The target was the mRNA interferase of Deinococcus wulumuqiensis.

Target sequence: MERGQIWWADLGEPRGSRPAFARPVIILQIDSINVSQINTVIVVALTSNLNGSDLPGNTVLEPEQSGLQKTSLVNATQIQTINKTELLEYVGTLSLLDMRAVDAGLRLVLGL

Starting minibinder: SRQARIAEFIRIAKRLRREIAAVKKAMADNPGGPDAKDDRLALASLQSQLRINLQLLQQARNQ

Structure prediction before any mutation:
């Protein structure tokens, strides 16, 4: 598990009547912390709902870039800390160029 | 295990040093090019990651 990888992750139980979903995420946490004794990892969620594709900070990834079956949006405001055990299945690894675009979007939405 | 983490920190340090050298070379080859700002950001990030990695490596060796 390395920064820039895409994984299917279990993002928790539904609250009330909401269904629970496995969702694709990008690993944001740096490799040195990933291999440390910390039990958690910082991720950002992907969605196939492209309605936010023109919002600042969101990056669109095609299947060739992400390894997913559908065009996906990196939802830069959906940053989560999850347990490493909630990572279910490796999907693919972003290129350095694609990860730089994701990083730029994260800097914008986080004010960094 | 501790020894497995130490091995990973060493591998990461080697990768980070190689990437830092590559970014420095790109900056020296094109000092006013269109990628200069992105290269400076990448270099600063990689150097910070290497510093953190070396700190974690030393902590693992001391315990």

All structures here were modelled, so every effect on binding is a prediction rather than a measurement.

## Candidate 1: I12H+R15K

The predicted affinity conferred by I12H+R15K trailed far behind that of the parent, here the starting design. On the binder's first helix, I12 had rested against target D31 and V35, while R15 had formed a salt bridge with that same aspartate. The candidate could not be placed reliably on the target. A polar imidazole probably suited the valine less well than isoleucine did, although the two edits were not separated here.

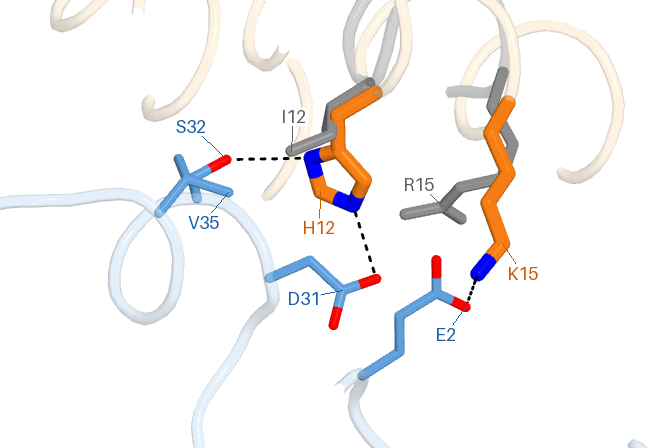
I12H+R15K near target E2, D31, S32 and V35, with old side chains gray, new ones orange and target residues blue. The close-ups each come from a single predicted structure, whose polar contacts are dashed; the discussion ignores those that don't recur across predictions.

## Candidate 2: E8A+Q49R

The E8A+Q49R change seemed to help predicted binding, and this candidate became the parent. Binder A8 still touched target V35, without holding a carboxylate beside that nonpolar side chain. On the second helix, R49 kept the glutamine's contact with target I30, despite bringing positive charge close to target R3. Binder R15 also gained a salt bridge to target E2. These changes may have outweighed the repulsion, but neither edit could be credited alone.

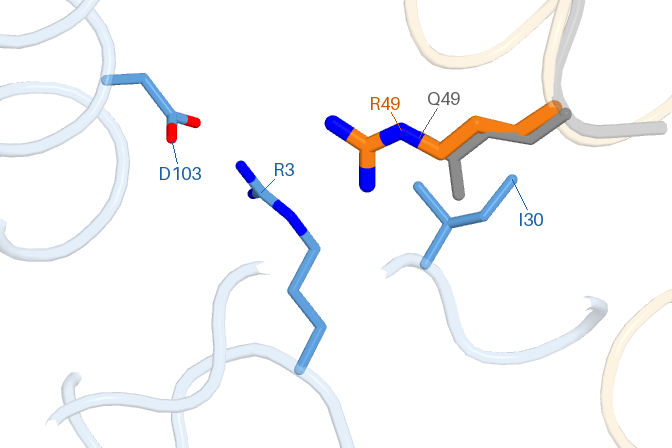
Q49R beside target R3, I30 and D103.

## Candidate 3: F9E+I12M+D38Y

Compared with the parent, F9E+I12M+D38Y was predicted to reduce affinity sharply. Binder F9 had lain against target S32 and V35, and I12 against target D31 and V35, whereas D38 had only grazed target R100. No dependable binding arrangement emerged. I suspected the exchange of an aromatic ring for a charge beside the valine, though either other edit could have contributed.

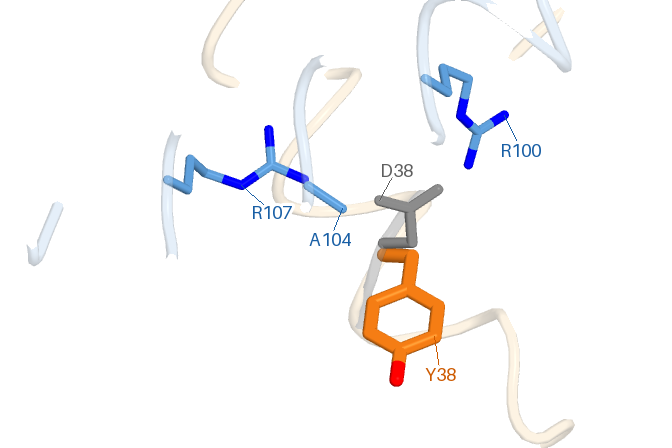
D38Y near target R100, A104 and R107, with the candidate laid onto the parent's pose.

## Candidate 4: R5V+N53S

For R5V+N53S, the computed outcome was a much looser binder than the parent. Binder R5 had leaned on the target's loop residues S36 and Q37, and N53 had both touched and hydrogen-bonded to target S32. The new complex was too uncertain to interpret. Both replacements were shorter, so they may have failed to reach those partners.

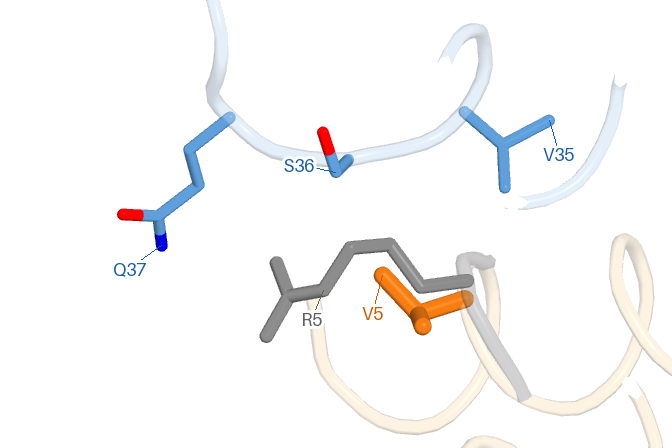
R5V beside target V35, S36 and Q37.

## Candidate 5: F9Y+L56F

Assessed for binding to the target, F9Y+L56F was predicted to bind more strongly than the parent, and both edits were carried forward. Binder Y9 preserved the aromatic contact with target S32 and V35. On the second helix, F56 kept the leucine's contact with target S32 and also reached I33, plausibly burying more nonpolar surface. Farther away, binder D38 gained a backbone hydrogen bond with target R100, so the benefit need not have come from one ring alone.

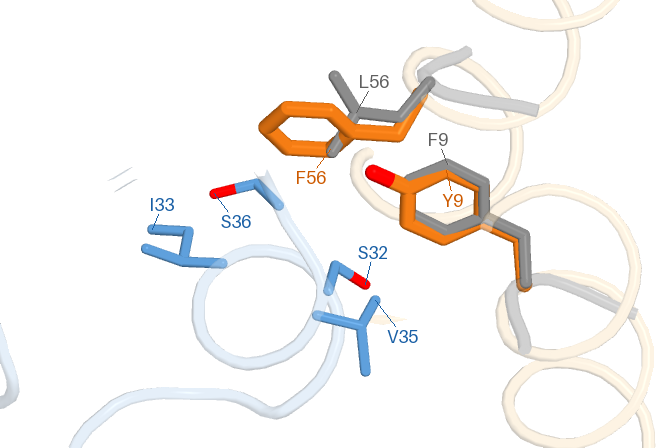
F9Y+L56F against target S32, I33, V35 and S36.

## Candidate 6: R5F+D38N

R5F+D38N likely made the modelled binder neither tighter nor looser, and the parent was retained. Binder F5 still touched target Q37 but no longer S36. Binder D38 had made salt bridges to target R100 and R107 along with its backbone hydrogen bond, whereas N38 offered only a hydrogen bond to R107. Binder I52, N53 and F56 also lost packing against target I30, S32 and I33, respectively. The contacts did not explain why these losses were tolerated.

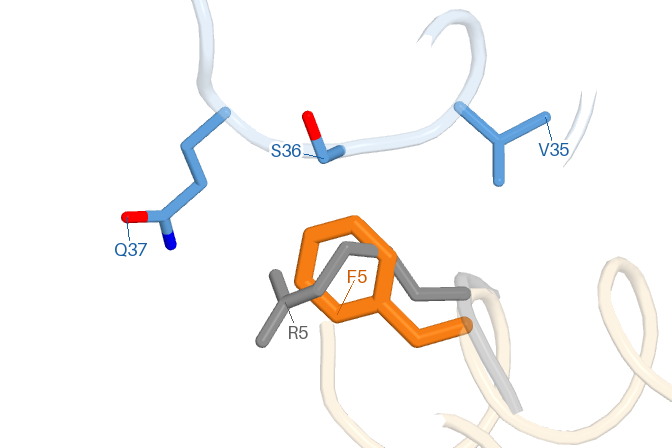
R5F beside target V35, S36 and Q37.

## Candidate 7: Y9Q+I12Q+L41E

The affinity computed for Y9Q+I12Q+L41E fell far below the parent's. Binder Y9 and I12 had both covered target V35, and L41, on the second helix, had lain along target R107. The candidate found no convincing position on the target. Glutamate might in principle have paired with that arginine, but replacing three largely nonpolar side chains with polar ones probably removed too much packing.

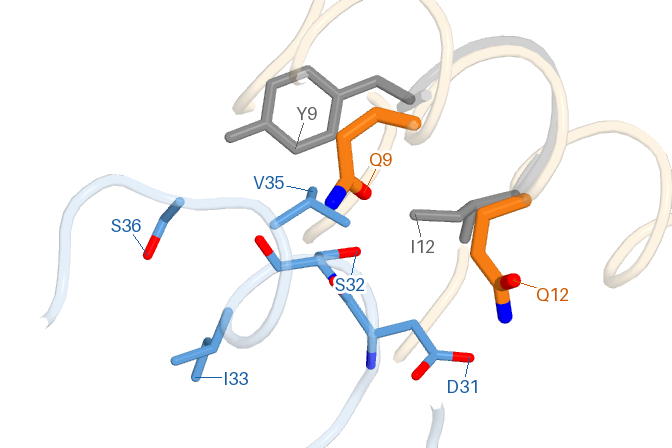
Y9Q+I12Q near target D31, S32 and V35, with the candidate laid onto the parent's pose.

## Candidate 8: K24A+D38E

The K24A+D38E change seemed to do nothing to predicted binding and was not kept. Binder position 24, on the first helix, made no lasting target contact as lysine or alanine. Binder E38 retained the backbone hydrogen bond with target R100 and the salt bridge to R107, while giving up the bridge to R100. Either acid apparently suited this basic patch.

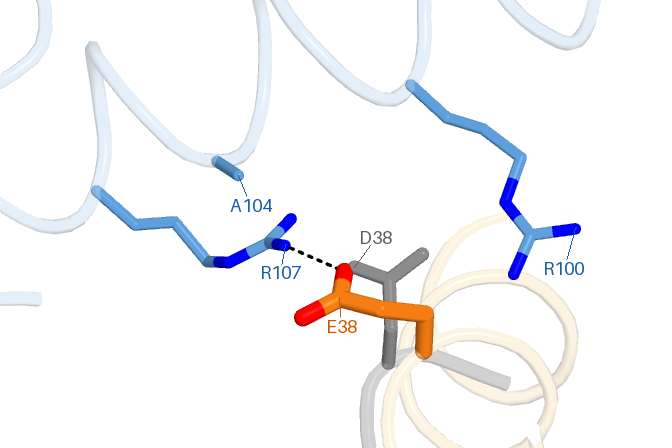
D38E beside target R100, A104 and R107.

## Candidate 9: D38E+L41R+R49E+N53D

Relative to the parent, D38E+L41R+R49E+N53D was predicted to reduce affinity. This time binder E38 merely brushed target R100, and R41 lay against target R107, putting like charges together. Binder E49 kept contact with target I30 and removed the repulsion with R3, while D53 preserved the hydrogen bond to target S32. Elsewhere, binder F56 reached target S36, but R15 lost its bridge to target E2. Disruption at the basic patch was a plausible cause, though four simultaneous edits left that unsettled.

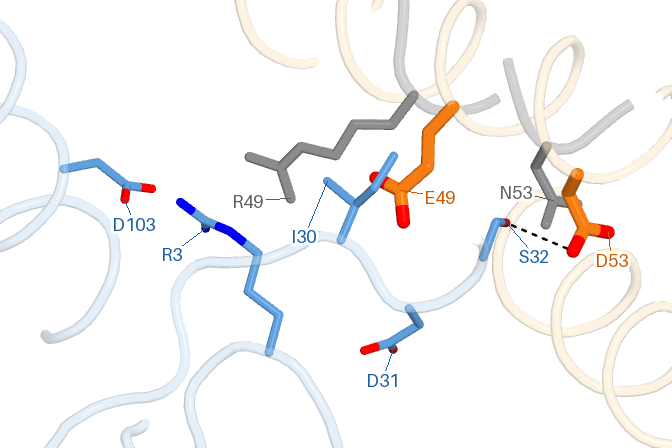
R49E+N53D near target R3, I30, D31 and S32.

## Candidate 10: L41S+F56T

With L41S+F56T, the expected result was a far looser binder than the parent. Binder L41 had rested on target R107, and F56 on target S32 and I33, toward opposite ends of the binder's second helix. The model offered no trustworthy placement afterward. Small hydroxyl-bearing side chains presumably could not replace the surface supplied by leucine and phenylalanine.

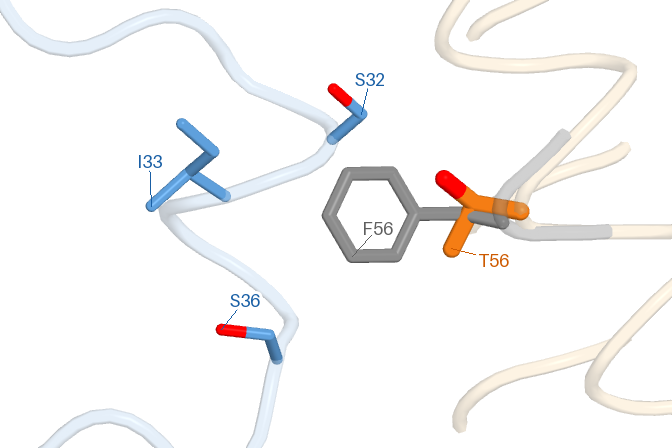
F56T beside target S32, I33 and S36.

## Candidate 11: R5L+N53L

The R5L+N53L candidate was modelled as binding the target much less strongly than the parent. Binder L5 touched target V35 in place of S36 and Q37. Binder L53 still sat against target S32, but its side chain could not form the asparagine's hydrogen bond, and D38 lost its backbone hydrogen bond with target R100. Covering the serine hydroxyl without giving it a partner may have been costly, especially since a nonpolar residue at position 5 had been tolerated in candidate 6.

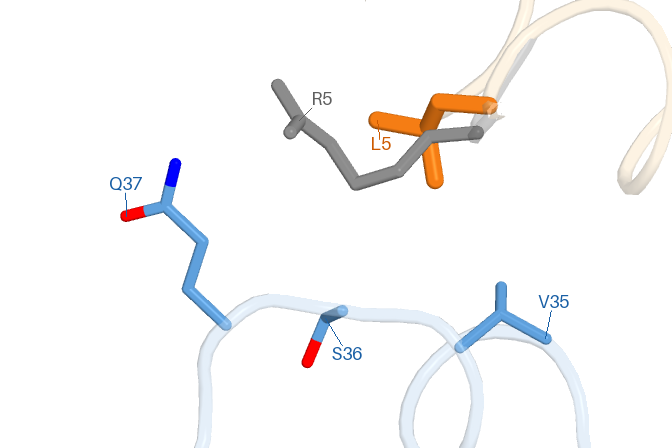
R5L beside target V35, S36 and Q37.

## Candidate 12: R5K+Y9R+L41H

R5K+Y9R+L41H likely made the binder much looser than the parent, according to the prediction. The original side chains had met target S36 and Q37, S32 and V35, and R107, respectively, and their replacements could not be located with confidence. Lysine conserved the charge at position 5, so I leaned toward the loss of the ring or the leucine as the cause. As in candidate 3, a charged residue at position 9 accompanied a large drop.

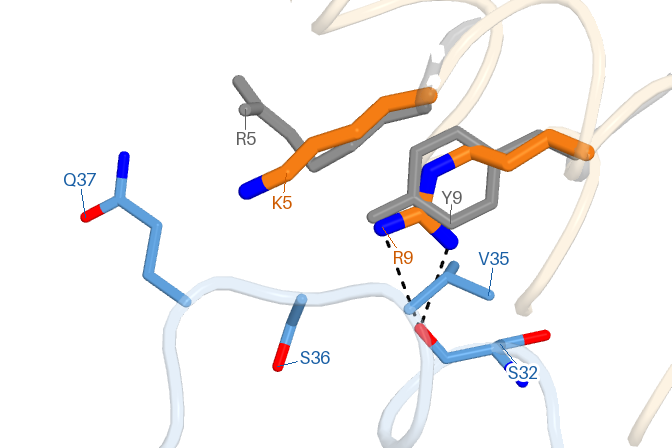
R5K+Y9R near target S32, V35, S36 and Q37.

## Candidate 13: L41W+A42W

The modelled affinity of L41W+A42W trailed the parent's. Binder W41 stayed against target R107, and W42 lay on target R100 and D103, where alanine had scarcely reached R100. However, binder D38 lost its backbone hydrogen bond with target R100. Two bulky indoles may have disturbed the fit of this end of the helix, offsetting the added contact.

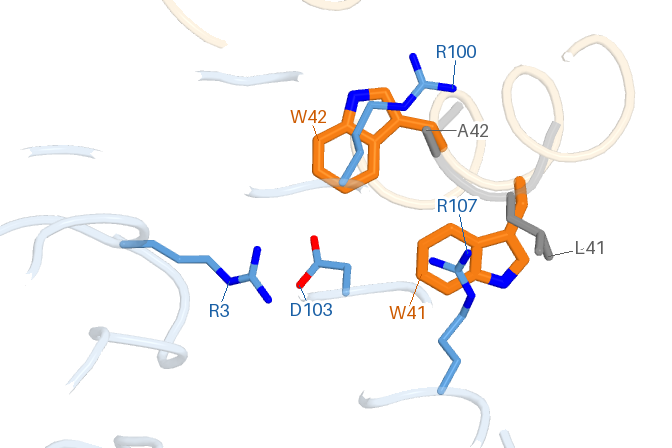
L41W+A42W beside target R3, R100, D103 and R107.

## Candidate 14: A13G+D39N+A44S

The A13G+D39N+A44S change appeared to help computed binding, giving a new parent. Binder positions 13 and 44, on the first and second helices, had no persistent target contact before or after. At position 39, the aspartate's salt bridge to target R100 became a hydrogen bond from asparagine. These contacts did not account for the gain, though they suggested that a charge at 39 was dispensable.

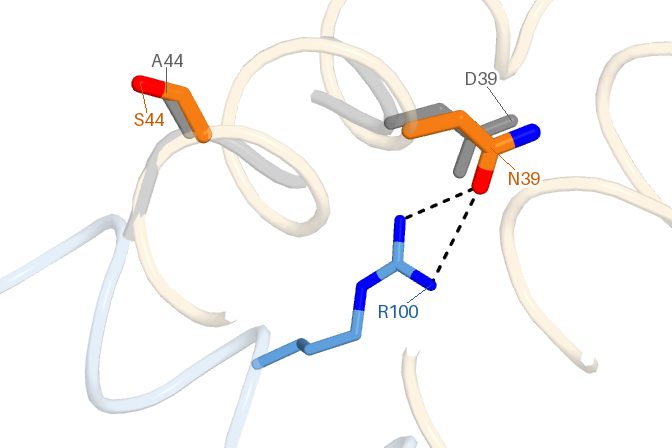
D39N+A44S shown with target R100.

## Candidate 15: R15K+A42V

Compared with the parent, R15K+A42V was predicted to preserve affinity, and it was not adopted. Binder K15 kept the salt bridge to target E2 but lost the one to D31. Binder V42 made fuller contact with target R100 than alanine had, while D38 lost its backbone hydrogen bond there. The gains and losses may have cancelled, or each may have been small.

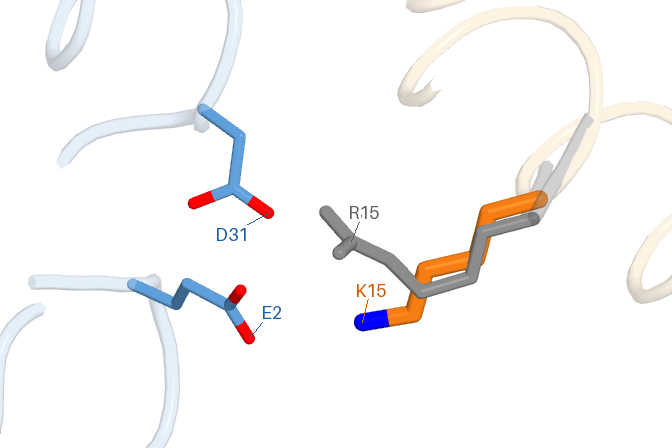
R15K beside target E2 and D31.

## Candidate 16: A4E+R15K

For A4E+R15K, the prediction was a binder on par with the parent, which stayed in place. Binder position 4, early in the first helix, did not engage the target consistently with either side chain. Binder K15 again paired with target E2 alone. The bridge to target D31 therefore looked expendable in this background, which pointed to I12H as the likelier cause of the loss in candidate 1.

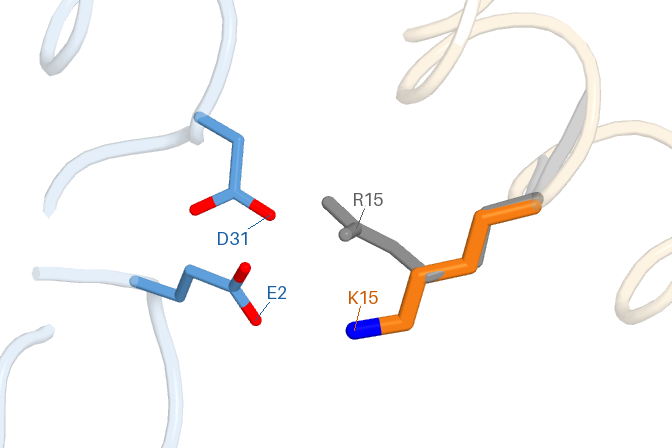
R15K with the target's acidic E2 and D31.

## Candidate 17: D38E+L41I+A42V+Q63E

The D38E+L41I+A42V+Q63E candidate was predicted to bind more strongly than the parent, and all four edits were kept. Binder E38 exchanged a backbone hydrogen bond with target R100 for a salt bridge to R107. Binder I41 maintained packing against target R107, V42 settled against target R100, and the terminal E63 only skimmed target Q37. An acid beside two modest nonpolar residues plausibly suited the arginines' charged tips and aliphatic stems. Because D38E and A42V had each appeared in neutral candidates, the gain may have depended on the combination.

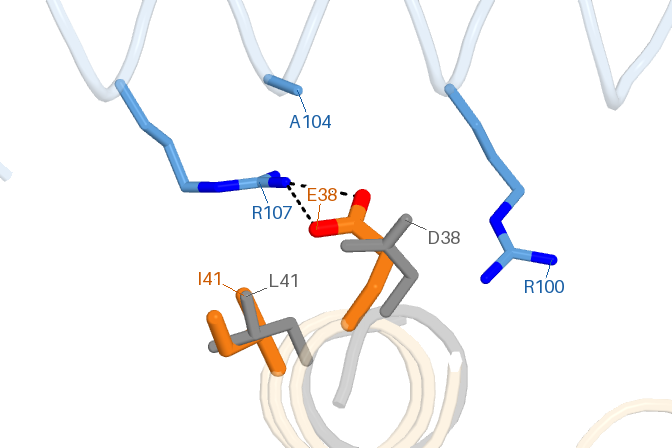
D38E+L41I beside target R100, A104 and R107.

## What this target wanted from a binder

Candidate 17 was the best overall, with far better predicted binding than the starting design and a confidently modelled interface. It carried E8A+F9Y+A13G+D38E+D39N+L41I+A42V+A44S+Q49R+L56F+Q63E.

Final sequence: SRQARIAAYIRIGKRLRREIAAVKKAMADNPGGPDAKENRIVLSSLQSRLRINLQFLQQARNE

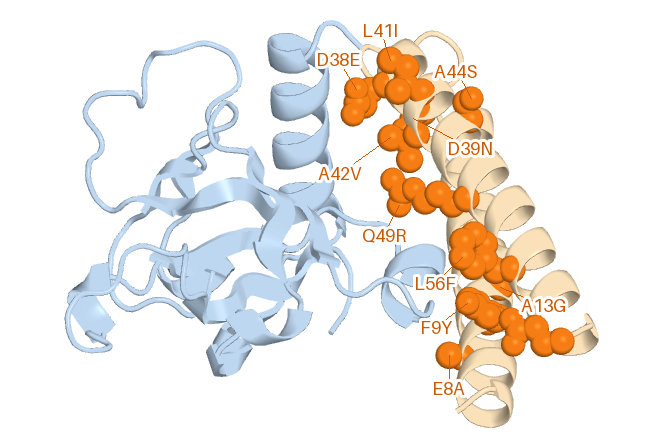
The whole final complex, with the target pale blue, the binder pale orange and side chains that differ from the start as orange spheres.

The predictions favored nonpolar cover for the target's I30 to S36 stretch. On the binder, that meant an aromatic residue at 9, isoleucine at 12 and alanine at 8 around target V35, phenylalanine at 56 over target S32 and I33, and I52 and R49 against target I30. Within that packing they favored asparagine at 53, hydrogen-bonded to target S32. Binder position 15 accepted arginine or lysine opposite the target's acidic residues, and R5 stayed beside the target's S36 and Q37, though phenylalanine was tolerated there.

Opposite target R100 and R107, the predictions favored acidic or amide side chains at binder positions 38 and 39, leucine or isoleucine at 41, and alanine or valine at 42. They disfavored losing the ring at 9 or 56, making 12 or 41 polar or charged, replacing N53, and placing tryptophans at both 41 and 42. Since every candidate combined edits, these preferences were inferred from patterns across candidates.